One glutamate stands out at this site: it projects from a helix, flanked by other acidic side chains, and meets both chains of the starting antibody Fv. The target is a MarR regulatory protein from Campylobacterales. Every structure and outcome here is a model's prediction, plausible but untested by experiment.

Target: MSFCFNALKSSTLFNQIILESLEKEGFSNLSPSLLSIFAHLAESEPTSVSALANLLSVSRQAMHKSIKILEGSNYITLEKRPTNRKEKMVVLTDRGEELVQCALMTIAKTEEKMADFLGTEAFKLFIENQERLTLFLESISHSEP

Starting Fv: VH: EVQLVESGGGLVQPGGSLRLSCAASEFMYGLDPNSWVRQAPGKGLEWVSVIRGGGRKKYADSVKGRFTISRDNSKNTLYLQMNSLRAEDTGVYYCARTDYFLKMYWGQGTLVTVSS VL: DIQMTQSPSSLSASVGDRVTITCQASQDVRRRSNWYQQKPGKAPKLLIFDTTSLETGVPSRFSASGSGTDFTFTISSLQPEDIATYYCHQNRRLRMTFGQGTRLEIK

A model of the two together, with the target as the first chain:
């Protein structure tokens, strides 16, 4: 079995678990691509729509469409930057913050079950190796021939 | 298990400044909220500030504009810069970490006294 | 901000008594409520998280219930070591808030 194919399948299943939990808690109009926006917003200072598009490797048009969905659901708001009135910053609302916390709790509960299933030490080693492989893959994707 | 140790408290005059530090025994960074909570002598617990991720910050109205929460990833340390201190800022300052299950772990606190 | 109104502010009870403390949130906080015990000169200690769950090592005489806006904390049989101030806490928002505290004494 390929690492690549198993990683893709695991990612798909994990996203389904998160989305189902969020829907049960009353969070609607979400998709895997929209979840990735929340992961970034949860970690960083507010950033512009164009910066988000660059960070997530999507077109500005696609990002604007995603932002309209999230704003329409009251998960984010657009606020003008004091130093550049044309540039709008994407900011989580209280509802968006709650969504992030719900997602994080779902992830923690799911990973606790995965650790119970594999054994705590085996799961810890798997996570450590997954991180090492991610760093390795980053290094070869940025290397010049 | 996370251990949290606060430092930097002391006696300061009104209008003065202090910087509180909180050293953690384990990695504090990620999406877990890190907070400062204070307690005036004989009074209840009052949330002061929180930081999540690399810079998502919130402040209690009573300290907004005067206090700044920050953290240093390389030192695994949370900070509270307190400026323009007032007598009502006197109290024990606890640092706290909230885990994925919303359990809150507390340090033992550091005393800040603001008086003439 | 979400206000947590705790009742009573102080309470005297005898060893063996059932003690009940209530907490009302000004807004729905779902199941995002914790309870803490604080003894003089010490940091708060987590007793209850996620509304009803006992923290590891907390005696079974402690319990809690509720959801939404109404929360209840109970000591089923008061012991001398339970003398402390008890706080409720909402953590549905990053701007968390605490009840004003209930000082518990033994008669």

Numbering is sequential along each chain. Binder residues are marked heavy or light, and unmarked residues are the target's. The glutamate is E97, which pairs with heavy R52 and heavy R56. The light chain faces neighbouring D94 and E98, heavy CDR-H2 follows the backbone around E43, and CDR-H3 lies along the helix from Q101 to E112. This design is our first lead.

## Variant 1

Under heavy L102T/light R30Y, predicted affinity falls sharply. In the current lead, heavy L102 packs against Q101 and M105, and light R30 forms a salt bridge with E98. Threonine offers less nonpolar surface and tyrosine has no charge, but the variant has no reliable placement, so its contacts cannot be read.

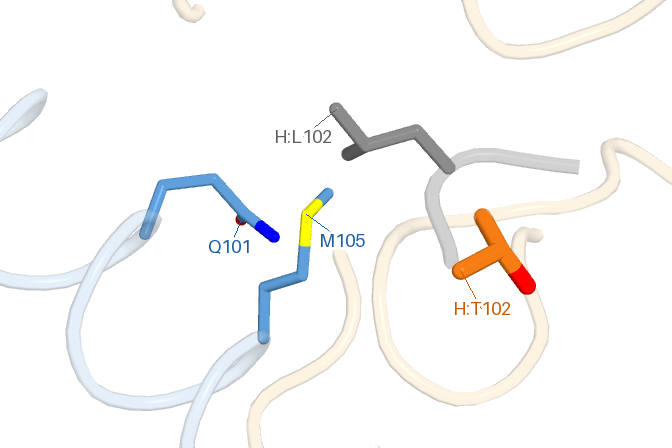
Heavy L102T, overlaid on the lead's pose near Q101 and M105, with the old side chain gray, the new one orange and target residues blue. Throughout, dashed lines are the polar contacts of just the one model drawn; some don't hold up in repeat predictions, and the text doesn't count them.

## Variant 2

Were the binder to take on heavy G54E/light R30S, the expected result would be a large loss of binding. Heavy G54 makes a backbone hydrogen bond with E43. The mutations bring an acid near that glutamate and remove a partner of E98, but with no dependable pose the cause stays open.

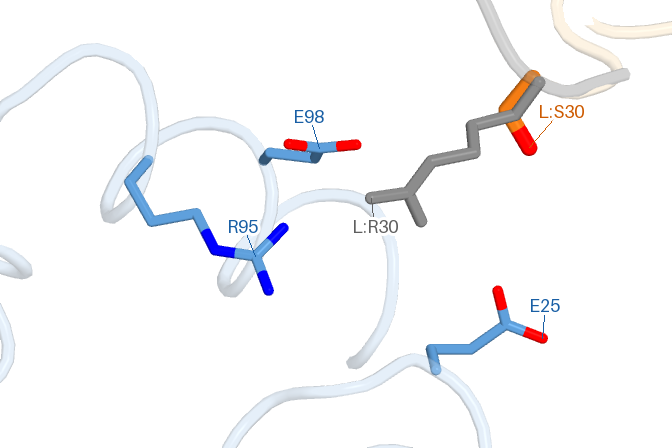
Light R30S, overlaid on the lead's pose near E25, R95 and E98.

## Variant 3

Next is heavy G53Q/Y100S with light R92P/R93K, whose modelled binding is far weaker than the current lead's. Heavy G53 grazes A42 and E43, heavy Y100 rests on A108, and both light arginines pair with E98, light R93 also with D94. Proline removes a charge and constrains CDR-L3, though any of the four mutations could be why the model cannot settle on a complex.

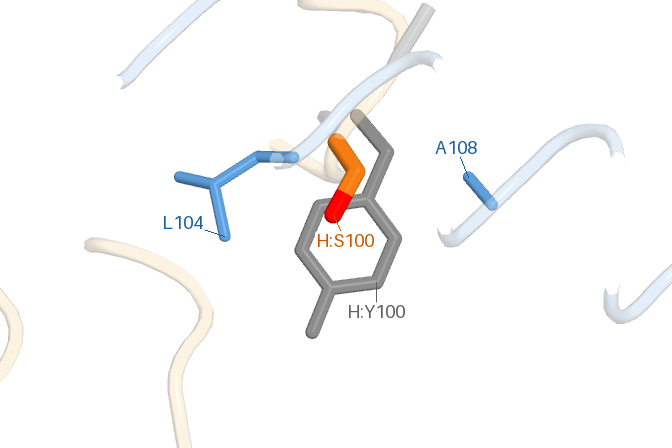
Heavy Y100S beside L104 and A108.

## Variant 4

Predicted affinity after heavy R56Y/Y100G with light R92Y is about unchanged. Heavy Y56 trades the salt bridge to E97 for a hydrogen bond and still packs against L92, while heavy R52 gains a bond to the A42 backbone. Heavy G100 only brushes the helix. Light Y92 keeps its packing on E98, shedding both a salt bridge and a like-charge encounter with R95. Gains and losses may cancel, and the starting design remains the lead.

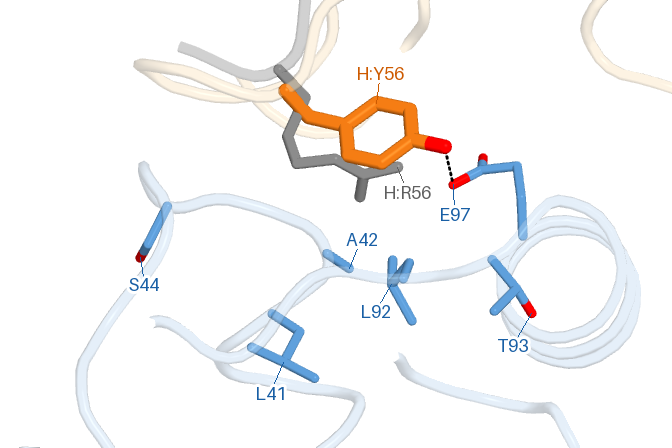
Heavy R56Y among A42, S44, L92 and E97.

## Variant 5

Under heavy G55L/F101Y, computed affinity drops steeply. Heavy G55 sits at the edge of E43 and E45, and heavy F101 lies against A108, K109 and E112. No trustworthy pose emerges. Leucine may suit the acidic loop poorly, but its effect cannot be separated from that of the added hydroxyl.

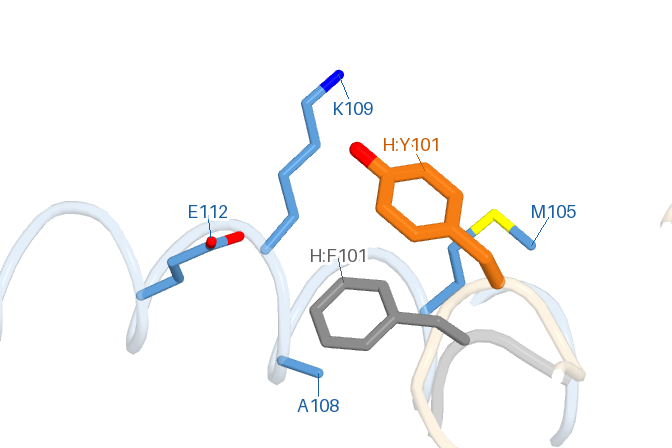
Heavy F101Y beside M105, A108, K109 and E112.

## Variant 6

With heavy G54D/G55K/R56S, we would expect a large loss of binding, and the pose is again uncertain. Two flexible glycines beside E43 acquire charged side chains. Serine at heavy 56 is probably too short to span A42, L92 and E97 as arginine does.

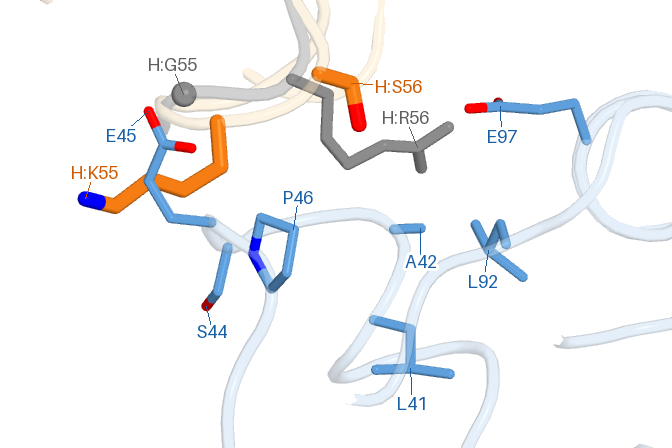
Heavy R56S and G55K, overlaid on the lead's pose near A42, E45, L92 and E97.

## Variant 7

For heavy L31I/R52T/L102G with light L94I, predicted binding is much weaker than the current lead's. Heavy R52 links E97 to Q101, and threonine has neither its reach nor its charge. The three leucines also supply packing: heavy L31 on A42, E43 and L104, heavy L102 on Q101 and M105, and light L94 on E97. Without a credible pose, we cannot apportion the loss.

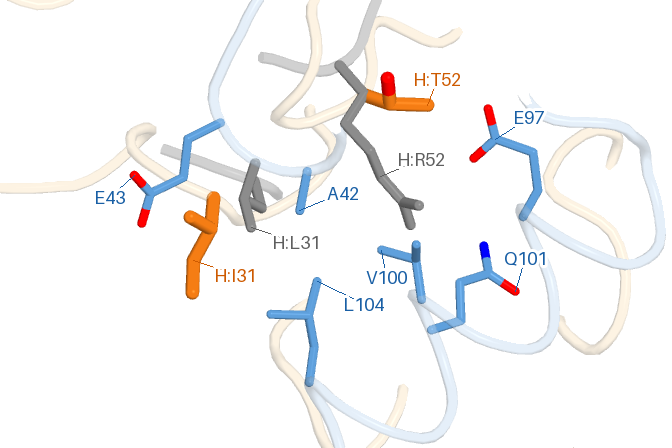
Heavy L31I and R52T among A42, E43, E97, Q101 and L104.

## Variant 8

Modelled affinity after heavy G55S/R56Y/F101L is improved. Where glycine hardly touched, heavy S55 hydrogen-bonds to the backbones of E43 and E45. Heavy Y56 packs across A42, E43, S44, L92 and E97, bonding to the E43 backbone and to E97. Heavy R52 gains a bond to A42 but loses the one to Q101, and heavy L101 has no lasting contact.

The closer fit of CDR-H2 probably outweighs these losses. Since heavy R56Y also appears in the neutral variant 4, we should credit the combination. All three mutations enter the current lead.

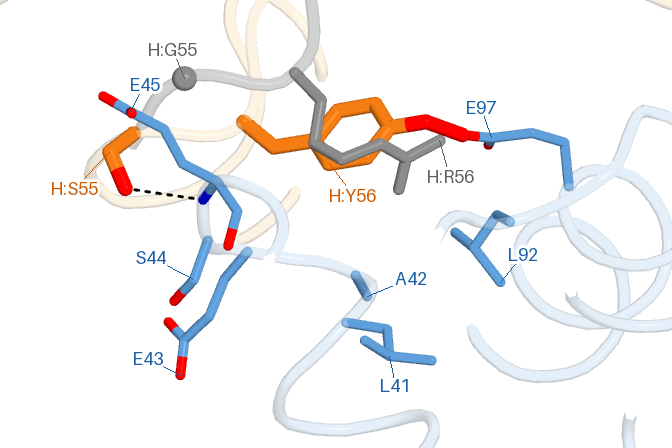
Heavy R56Y and G55S along A42 to E45, with L92 and E97.

## Variant 9

Under heavy L31V/L102Y with light L94V, predicted affinity goes far down. In the current lead, heavy L31 contacts E43 and L104, heavy L102 contacts M105, and light L94 just reaches E97. The valines shorten two side chains and the tyrosine may crowd the helix, but no firm pose is available to check.

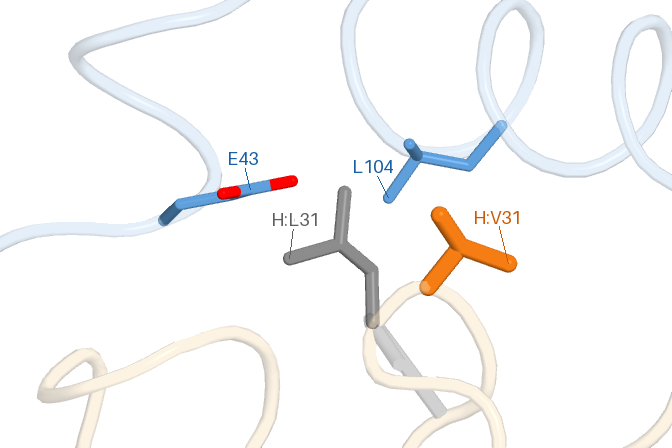
Heavy L31V beside E43 and L104.

## Variant 10

Were the binder to adopt heavy L31V/light L94I, a loss of binding would be expected. Heavy V31 keeps L104 but no longer reaches E43, while light I94 touches E97 as faintly as before. Light R92 gains packing on E98, but heavy Y56 leaves L92 and light R30 loses its salt bridge. Leucine's extra length at heavy 31 plausibly helps seat the binder, although the mutation is not tested alone.

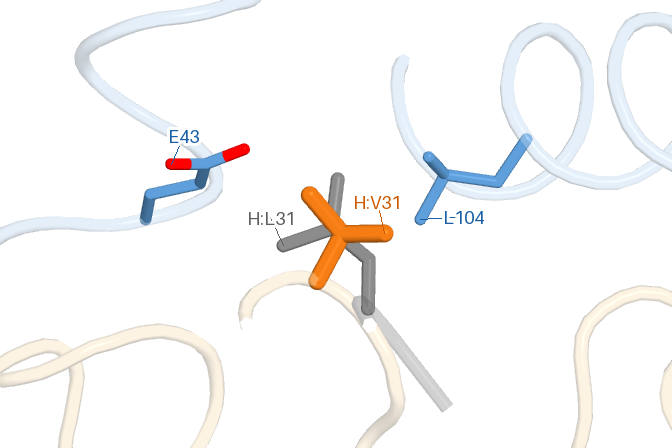
Heavy L31V with target residues E43 and L104.

## Variant 11

The heavy G53N/light R32V variant is computed to bind far more weakly than the current lead. The original residues make only glancing contact, with E43 and M105 respectively, and there is no reliable new pose, so contacts do not explain the result. As in variant 3, CDR-H2 may need glycine's small size or backbone freedom.

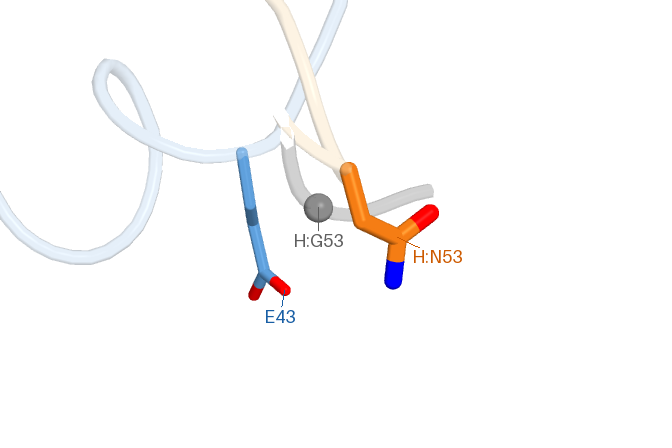
Heavy G53N, overlaid on the lead's pose near E43.

## Variant 12

Predicted affinity after heavy R52N/Y56V is greatly reduced, with no settled pose. Both original residues connect A42 with E97. Asparagine cannot form arginine's salt bridge, and valine lacks tyrosine's broad ring and hydroxyl, so E97 probably loses both polar partners at once.

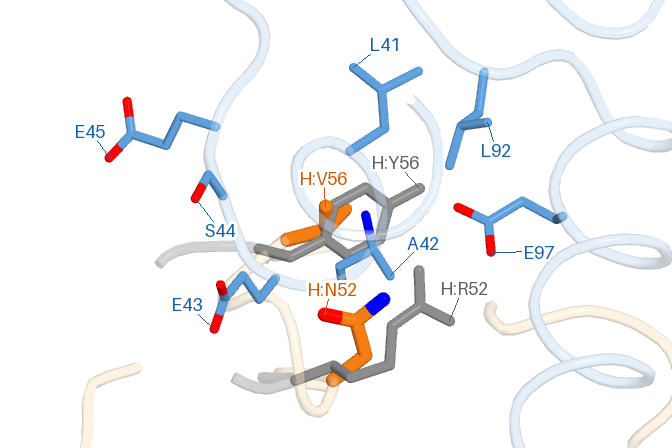
Heavy Y56V and R52N, overlaid on the lead's pose near A42, E43, L92 and E97.

## Variant 13

Under heavy S55K/Y100F with light R93D, expected affinity falls heavily. Lysine replaces the small serine lying along E43 and E45, and phenylalanine lacks the hydroxyl with which heavy Y100 now bonds to E112. Aspartate puts a negative charge where light R93 pairs with D94. That reversal is a natural suspect, but the uncertain pose cannot confirm it.

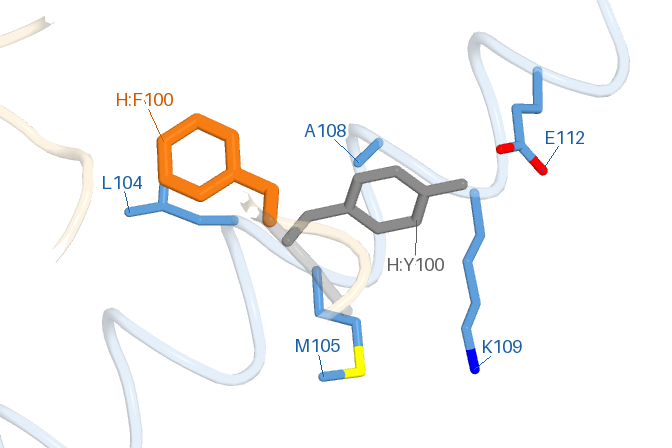
Heavy Y100F beside A108, K109 and E112.

## Variant 14

Taking on heavy F27K/G54E/L102G with light R32F is predicted to improve binding. Light F32 packs against M105, which the arginine only skimmed, as heavy G102 withdraws from it. An aromatic ring suits methionine's nonpolar side chain, and the glycine may make room. Heavy E54 keeps the backbone bond to E43, and heavy 27 has no stable contact before or after. Light R30 moves from E98 to E25, away from R95, and light R92 gains a backbone bond to Q101.

All four mutations join the current lead. Heavy G54E and L102G each appear in an earlier losing variant, so those losses did not rule them out.

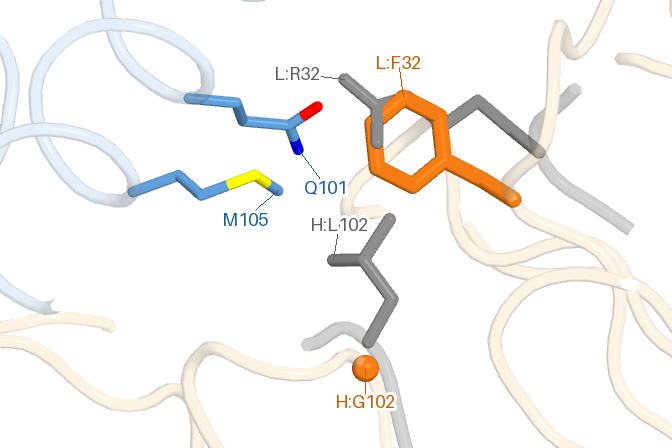
Light R32F and heavy L102G beside Q101 and M105.

## Variant 15

For heavy Y100G/light R30S, modelled binding is stronger than the current lead's. Heavy 100 gives up its packing on A108 and K109 and its bond to E112, and light 30 loses the salt bridge to E25. However, heavy L101 now packs against A108 and K109, and heavy L31 regains A42. Removing bulk may let these neighbours settle closer. Both mutations are kept.

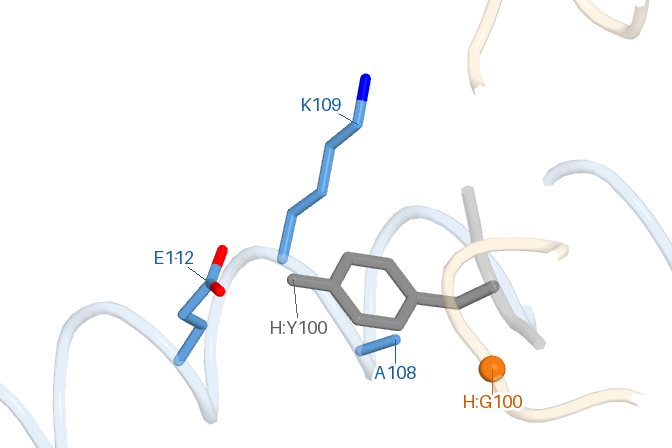
Heavy Y100G beside A108, K109 and E112.

## What the target wants

Variant 15 is the best design overall, predicted to bind far better than the start and with a confidently modelled interface.

Final Fv: VH: EVQLVESGGGLVQPGGSLRLSCAASEKMYGLDPNSWVRQAPGKGLEWVSVIRGESYKKYADSVKGRFTISRDNSKNTLYLQMNSLRAEDTGVYYCARTDGLGKMYWGQGTLVTVSS VL: DIQMTQSPSSLSASVGDRVTITCQASQDVSRFSNWYQQKPGKAPKLLIFDTTSLETGVPSRFSASGSGTDFTFTISSLQPEDIATYYCHQNRRLRMTFGQGTRLEIK

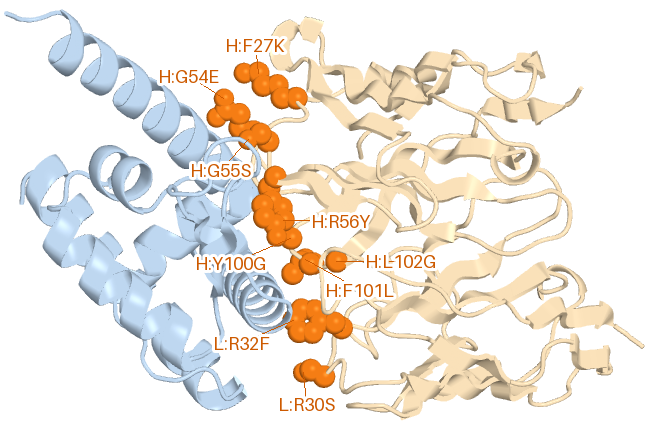
The final complex, with the target pale blue, the binder pale orange and side chains that differ from the start as orange spheres.

The predictions favor a CDR-H2 that hydrogen-bonds along the backbone from A42 to E45, with small residues at heavy 53 and 55. E97 is served by arginine at heavy 52 and tyrosine at heavy 56, whose ring also covers L92. D94 and E98 suit the positive charges of light R92 and R93.

Elsewhere the preference is for nonpolar packing: leucine at heavy 31 against A42, E43 and L104, phenylalanine at light 32 against Q101, C102 and M105, and leucine at heavy 101 against A108 and K109, flanked by glycines. Light D50 adds a salt bridge to K109.

The predictions argue against shortening heavy 31, 52 or 56, adding bulk at heavy 53 or 55, and placing an acid opposite D94. Because every variant combines mutations, these preferences are inferences, and a mutation that fares poorly in one setting may be welcome in another.